Design review of a minibinder against a PqqD family protein

The target was a PqqD family protein of the HPr-rel-A system from Alphaproteobacteria, possibly a single domain of the full protein. Its site combined a face of β-strands with neighboring helices and loops.

Target sequence: MSAGPNNDDWVWVANPDHYILHEIGDSTFAFSRVSGTTHMLNLVSRAMLDYLAEHPKTLTQIIAGFAAYLEVPPEECPSGVVRRLFGELDEVGLVERVEP

Starting binder, 77 residues: EEEEEEEFLRLGAIAIDRLFAEKDEEGLKEFLEIFEEVSEEEDEDDEDDIFIMSAAEIVRRFSNSEKFKKFLKKLLN

The two are predicted to dock like this:
Amino acid sequence: MSAGPNNDDWVWVANPDHYILHEIGDSTFAFSRVSGTTHMLNLVSRAMLDYLAEHPKTLTQIIAGFAAYLEVPPEECPSGVVRRLFGELDEVGLVERVEP
Amino acid sequence: EEEEEEEFLRLGAIAIDRLFAEKDEEGLKEFLEIFEEVSEEEDEDDEDDIFIMSAAEIVRRFSNSEKFKKFLKKLLN
Repeated sequence: MSAGPNNDDWVWVANPDHYILHEIGDSTFAFSRVSGTTHMLNLVSRAMLDYLAEHPKTLTQIIAGFAAYLEVPPEECPSGVVRRLFGELDEVGLVERVEP
Repeated sequence: EEEEEEEFLRLGAIAIDRLFAEKDEEGLKEFLEIFEEVSEEEDEDDEDDIFIMSAAEIVRRFSNSEKFKKFLKKLLN
């Protein structure tokens, strides 16, 4: 869902107070206190959740920094894939816009 | 029928949500053990690049496991 012309300027965060995590093997179950629903994350989606929990970031910053956060070459994190991953976290309510 | 399957998926997702929301440690431990057992079998045959899976999709994906279905039915009474 597009939020209009300022979407790229928005700052996003994952707030650990708003979800509960349980890890098993390479999977993480995330219960959102906001939505009341449970989702299972893989290693990559869990990493982006953690990346956004460290401090607020714009989507541009996420795209630019996520490969380094994962300690992989930039070629392993094409911008389209990073955008899709972020969008999925947003759709399920695990990330939120920081109010000005 | 299909209505019964969809109802089971819906109720199963609610049961999973309750399990993780209510901090039932023994139920959660049992769920995670069953999940890990079933997941190892599927990972061998069916490795997908799925970033995020909903509770309903988890129920659907593991619905072939009688152990998993019995556990969910126990949670729902």

On the target, the strands presented H22, I24, F29, F31 and the stretch from T37 to L41. Loops supplied R33 and N42, and the helices contributed V44, S45, V81, R84, L85, E88, L89 and V92. The binder laid its first two helices against the strand face and ran a loop and a short strand, residues 50 to 53, alongside target H39 to S45.

Every structure described here, and every gain, loss or tie, was computed rather than measured. Each round made one change to the current lead, which at first was the starting binder.

Round 1. F51L was predicted to be unfavorable for binding. Binder F51 sat in the loop before the short strand, with its backbone hydrogen-bonded to target N42 and S45 and its ring against target V44, V81 and L85. Leucine kept the backbone bonds but, of that hydrophobic patch, reached only L85. Elsewhere, binder S54 met target H39, while binder I16 lost target T38. Giving up packing with little in return may have been the cost. F51 was retained.

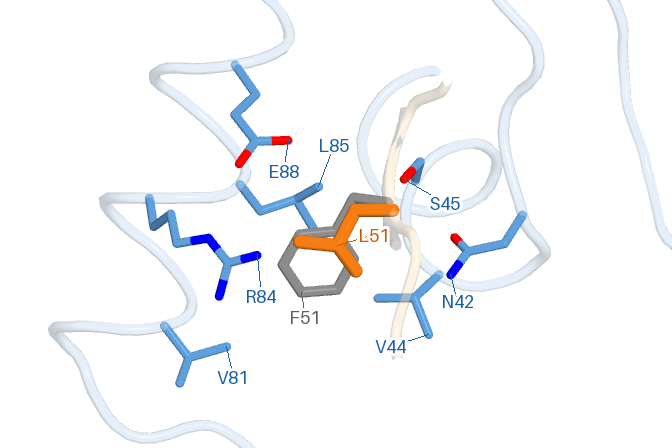
Close-up of F51L near target N42, V44, S45, V81 and L85, with the old side chain in gray, the new one in orange and target residues in blue. These views use one predicted model apiece and draw its polar contacts as dashes; only those that persist from model to model count as bonds in the text.

Round 2. F51D left the binder an equally good one in the prediction. Aspartate also gave up target V44 and V81 while keeping L85 and the backbone bonds, but it added a hydrogen bond to target N42 and a salt bridge to target R84. It lay near the like charge of target E88. Binder I52 gained contact with target S45, and the backbone of binder I50 lost its bond to N42. The new polar interactions plausibly made up for the lost packing in a way that leucine could not. The change was not carried forward.

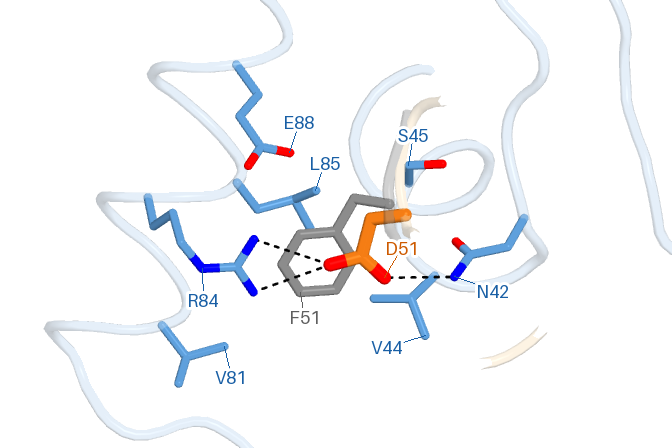
Close-up of F51D with target N42, V44, S45, V81, R84, L85 and E88.

Round 3. Introduced into this binder, I52W was a large setback for predicted binding. Binder I52, on the short strand, nestled among target H39, L41, E88, L89 and V92, where strand and helix met. Tryptophan touched only H39 and L41. Binder I16, L28 and I50 also lost their respective contacts with target T38, H22 and N42. The indole was probably too large for the recess, and the distant losses suggested that it disturbed the seating of the whole binder. I52 stayed.

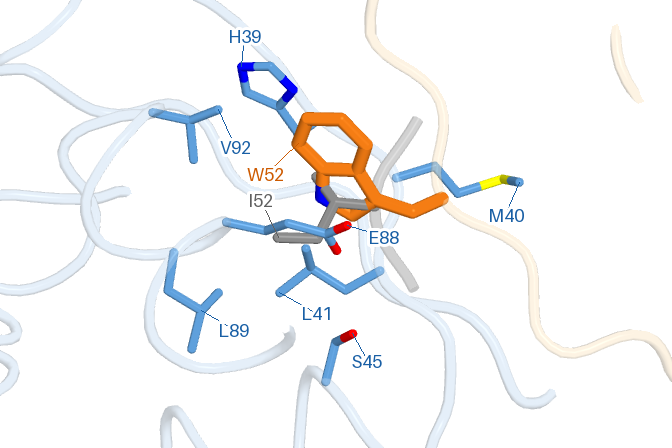
Close-up of I52W with target H39, L41, E88, L89 and V92.

Round 4. With F20H, the binder was modelled as a looser binder of the target than the current lead. Binder F20 projected from the first helix onto target H22, F29, F31 and T38. Histidine kept all those neighbors and added a hydrogen bond to H22, so the contacts alone did not explain the decline. One possibility was that a smaller, more polar ring covered this largely aromatic surface less well and cost more to strip of water. The change was dropped.

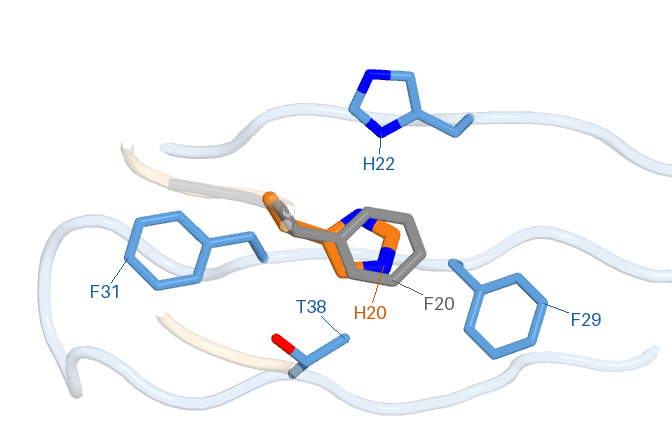
Close-up of F20H with target H22, F29, F31 and T38.

Round 5. In the I52Y variant, the binder's computed hold on the target was much weaker. Tyrosine reached target H39 and V92 but lost L41, E88 and L89, which isoleucine had also touched. Tyrosine and tryptophan thus kept different parts of the same recess, and neither filled it. The likely lesson was one of shape, with a compact, branched side chain fitting where a long, flat ring did not. Isoleucine was again retained.

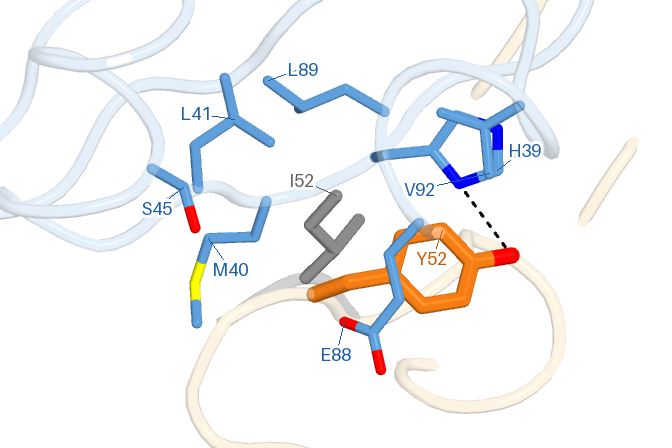
Close-up of I52Y with target H39, L41, E88, L89 and V92.

Round 6. Carrying F20Y, the binder was predicted to be a stronger binder than the current lead. Tyrosine kept the phenylalanine's contacts with target H22, F31 and T38, exchanged target F29 for I20, and formed a hydrogen bond to H22. Further contacts appeared between binder L32 and target H22, binder A55 and target T38, and binder I58 and target M40. Histidine had also bonded to H22, so that bond alone was an unlikely explanation. Tyrosine probably helped by supplying it while preserving a full benzene ring for packing. This variant became the current lead.

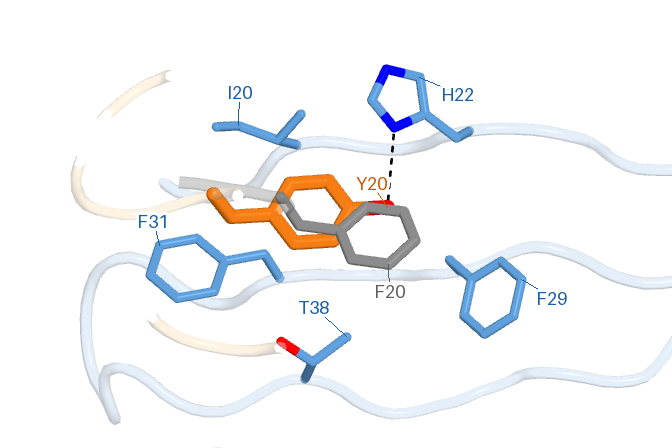
Close-up of F20Y with target I20, H22, F29, F31 and T38.

Round 7. I16W was computed to be strongly unfavorable for binding. Binder I16, a turn before Y20 on the first helix, rested against target T38. Tryptophan kept that contact and reached target F29 as well, so no lost contact accounted for the result. The bulky ring may have crowded a spot already closely fitted by isoleucine, since touching more of the target need not mean fitting it better. The change was discarded.

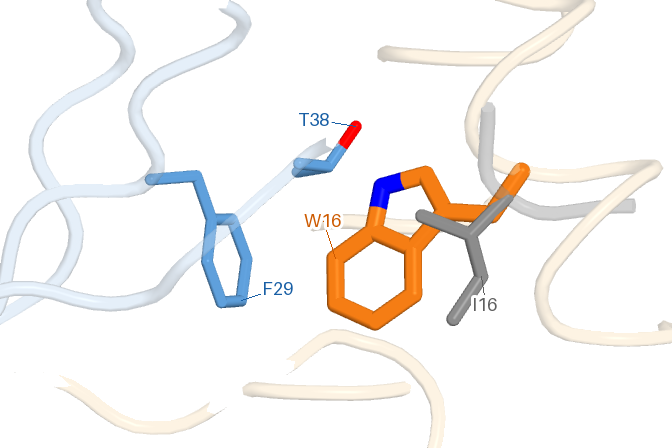
Close-up of I16W with target F29 and T38.

Round 8. F31W left the binder a weaker one, according to the prediction. The binder's own F31, in its second helix, lay against target F29, and tryptophan did the same. The contacts gave no clear reason for the decline. Phenylalanine may simply have matched the available space better than the wider indole, which also carried a polar NH. The binder kept F31.

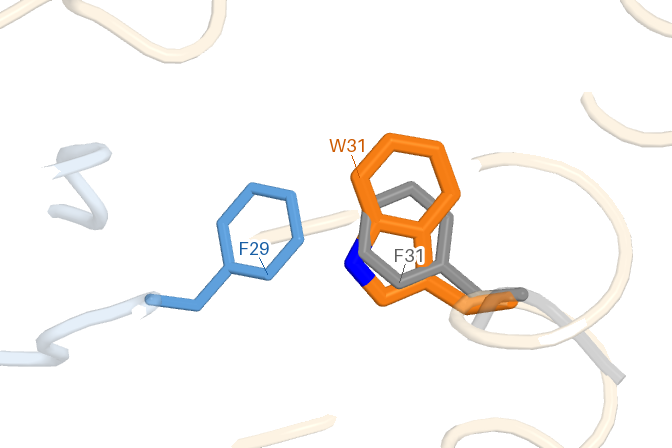
Close-up of binder F31W with target F29.

Round 9. Introduced into the current lead, E36D was a neutral change for predicted binding. Binder E36, farther along the second helix, touched target I24, and the shorter aspartate still did so. An isoleucine side chain offered no partner for a carboxylate, so this was probably a peripheral contact for which either acid served. E36 remained.

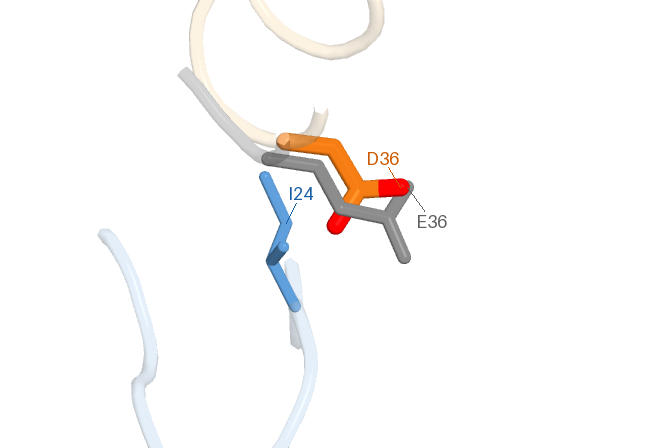
Close-up of E36D with target I24.

Round 10. F31R produced what was modelled as a far looser binder than the current lead. Where binder F31 had met target F29, arginine made no lasting contact with the target. Binder F35 also lost target M40, binder A55 lost its packing against target T38, and binder K23 no longer lay near target R33. A flexible, charged side chain was presumably a poor match for this nonpolar surface. Taken with F31W, the result suggested that the position needed both hydrophobic character and the proper size. The change was rejected.

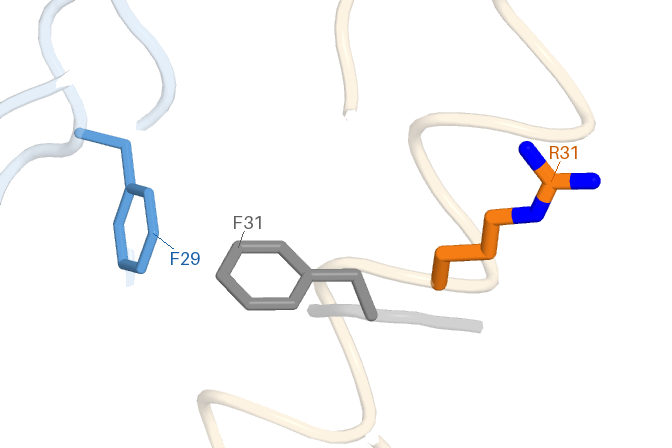
Close-up of binder F31R with target F29.

Round 11. In the F51D variant, now built on the lead containing Y20, the predicted hold on the target was about unchanged. Here binder F51 had touched target V44, V81, R84 and L85. Aspartate kept L85 and the backbone bonds, added a hydrogen bond to target N42, and again sat near target E88. As before, binder I52 gained target S45 and binder I50 lost its bond to N42. No salt bridge to R84 formed this time, which made the interaction with N42 the likelier compensation in both rounds. F51 stayed.

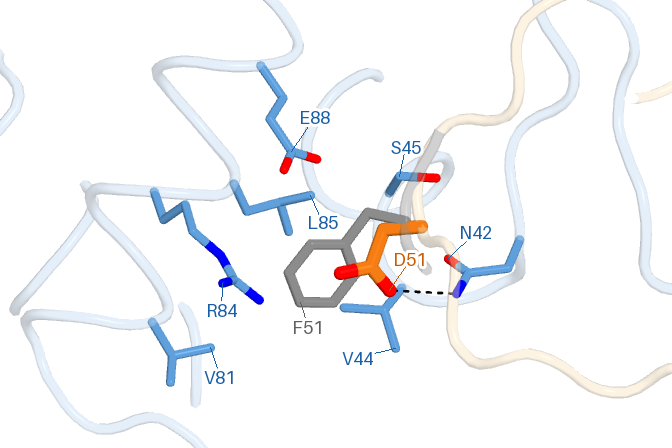
Close-up of F51D with target N42, V44, S45, V81, R84, L85 and E88.

Round 12. Carrying I16D, the binder was expected to bind far more weakly than the current lead. Isoleucine had lain against target T38, but the aspartate variant could not be placed on the target with any confidence, so its contacts could not be read. A charge in a close nonpolar contact, right beside the acidic binder D17, would plausibly be costly. With tryptophan also faring badly, the position seemed to favor a medium-sized aliphatic group. I16 was retained.

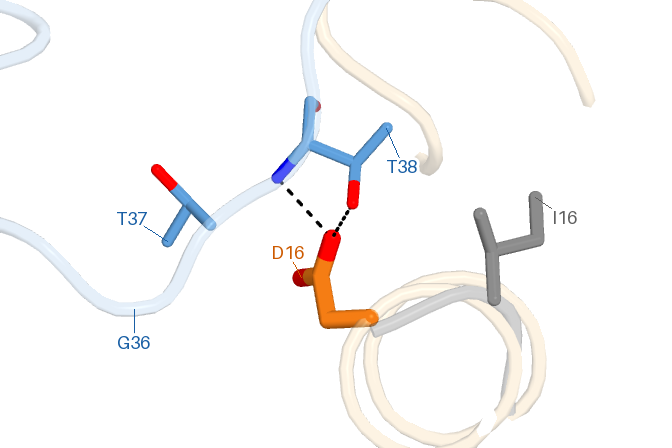
Close-up of I16D with target G36, T37 and T38.

Round 13. L32K was predicted to be favorable for binding. Binder L32, in the second helix, had touched target H22, I24 and F29, whereas lysine touched only I24. At the same time, binder Y20 regained target F29 and binder F31 picked up target I24. Lysine formed no salt bridge with the target, and the contacts explained the gain only in part. Its methylene chain may have covered I24 while leaving the neighboring rings room to settle. The variant, with Y20 and K32, became the current lead.

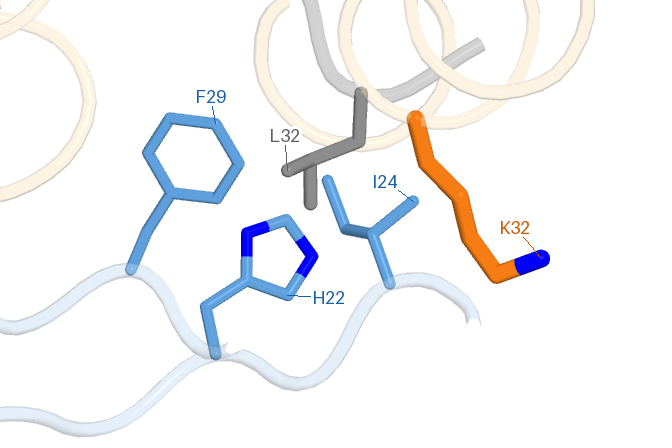
Close-up of L32K with target H22, I24 and F29.

Round 14. E47V left the binder, by computation, about as good as before. Binder position 47 lay in the third helix, and neither glutamate nor valine made persistent contact with the target. Replacing a charge with a hydrophobic group probably mattered little because there was no target surface for it to cover. The change was not adopted.

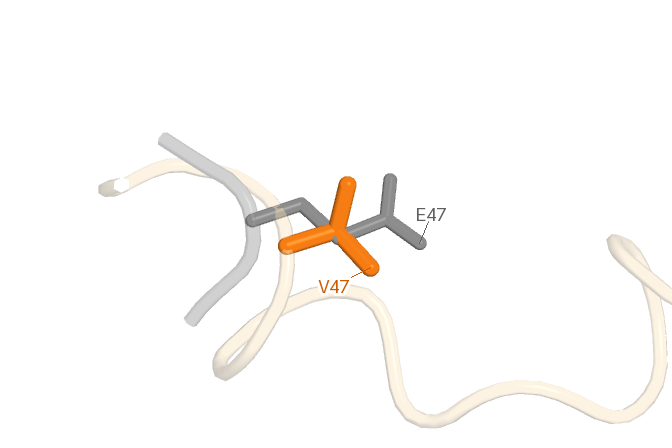
Close-up of E47V, with no target residue near enough to be drawn.

Round 15. Introduced into the current lead, D17E was a setback for modelled binding. Binder D17, on the first helix, touched target T37 and hydrogen-bonded to both the backbone and the side chain of target T38. Glutamate still touched both threonines and kept the bond to the backbone, but lost the one to the side chain. Binder I16 lost its contact with T38 as well. With the charge unchanged, the extra methylene had probably moved the carboxylate out of its best geometry. D17 stayed.

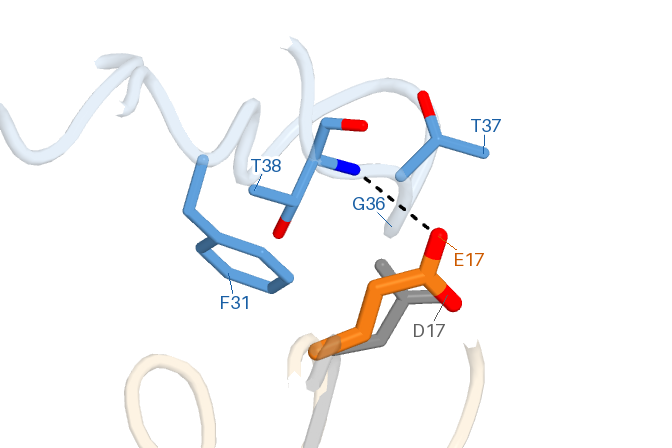
Close-up of D17E with target F31, G36, T37 and T38.

Round 16. With K23E, the design was predicted to bind about as tightly as the current lead. Binder K23, in the loop after the first helix, had sat near target R33, another positive charge. Glutamate removed that pairing but only grazed R33 and formed no salt bridge. Water likely screened these charges at the rim of the interface, so reversing one of them had little effect. K23 remained.

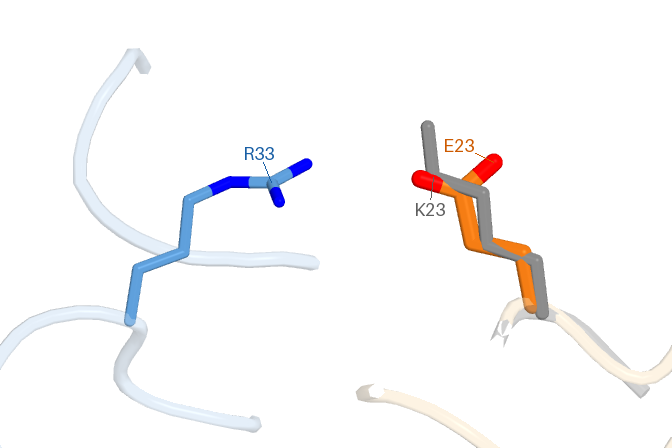
Close-up of K23E with target R33.

Round 17. In the D48K variant, the binder's computed hold on the target was essentially the same. Binder D48, in the third helix, made only glancing contact with target N42, and the same was true of lysine. As with its neighbor at 47, the side chain seemed too far from the site for its charge to matter. The current lead stood.

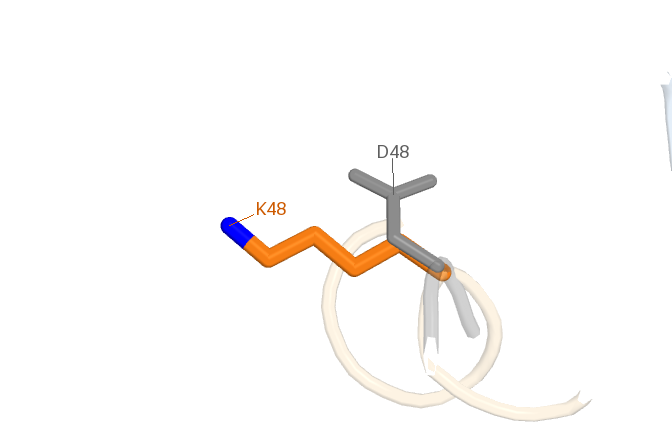
Close-up of D48K, with no target residue near enough to be drawn.

Round 18. Carrying L28F, the binder was expected to be weaker than the current lead. Binder L28, early in the second helix, leaned on target H22. Phenylalanine kept that contact, and binder K23 gained one with target I20, so the contacts left the decline unexplained. The larger, stiffer ring may have fitted less easily beside H22, which was also the hydrogen-bond partner of binder Y20. L28 was kept.

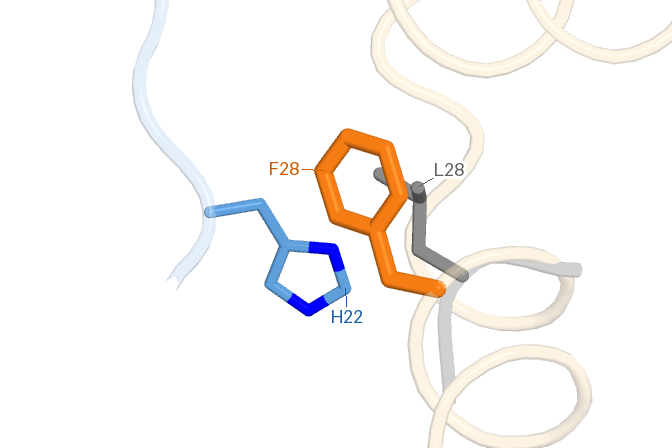
Close-up of L28F with target H22.

Round 19. D17Y was predicted to be highly unfavorable for binding. Tyrosine gave up the aspartate's contact with target T37 and its hydrogen bonds to target T38, and lay against target F31 instead. The order of the variants at this position suggested a cause: glutamate preserved part of the bonding to T38 and fell back, while tyrosine preserved none and fell much further. The change was dropped.

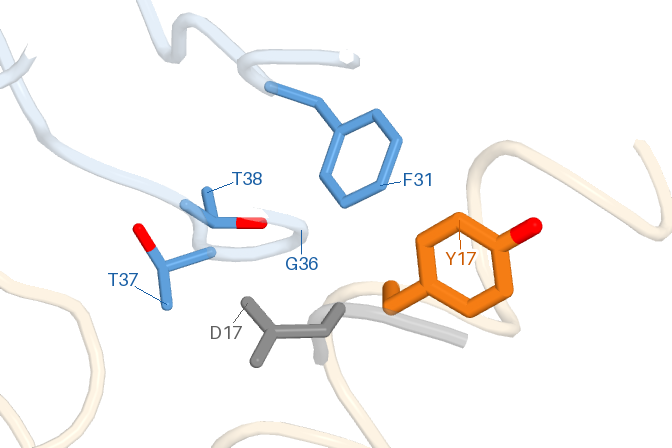
Close-up of D17Y with target F31, G36, T37 and T38.

The best design overall was the lead from round 13, carrying F20Y and L32K. It was predicted to bind far better than the starting binder, and its interface was modelled with confidence.

Final binder: EEEEEEEFLRLGAIAIDRLYAEKDEEGLKEFKEIFEEVSEEEDEDDEDDIFIMSAAEIVRRFSNSEKFKKFLKKLLN

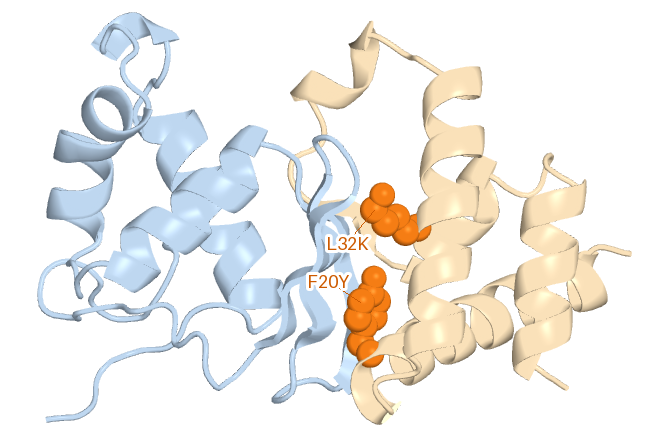
The whole final complex, with the target in pale blue, the binder in pale orange and the side chains that differ from the start as orange spheres.

On the target's strand face, the predictions favored a short acid at binder 17 to hydrogen-bond with target T38, with isoleucine beside it at 16. They favored tyrosine at binder 20, covering target F29 and F31 while bonding to H22. In the second helix they preferred leucine at 28 against target H22, phenylalanine at 31 against target I24 and F29, and lysine over leucine at 32. Binder F35 also covered target I24, F29 and M40, but was never varied.

Toward the target's helices, the predictions favored a compact, branched side chain at binder 52, among target H39, L41, E88, L89 and V92. Binder 51 did about equally well with phenylalanine on the hydrophobic patch or aspartate bonding to target N42, and less well with leucine. The backbones of binder 51, 53 and 55 paired with target N42, M40 and T38 in both the starting and final models and looked worth preserving.

The changes tried at binder 23, 36, 47 and 48 made little predicted difference. The models argued for avoiding larger aromatic rings at 16, 28, 31 and 52, charge at 16 or 31, histidine at 20, and a longer or aromatic replacement for the aspartate at 17.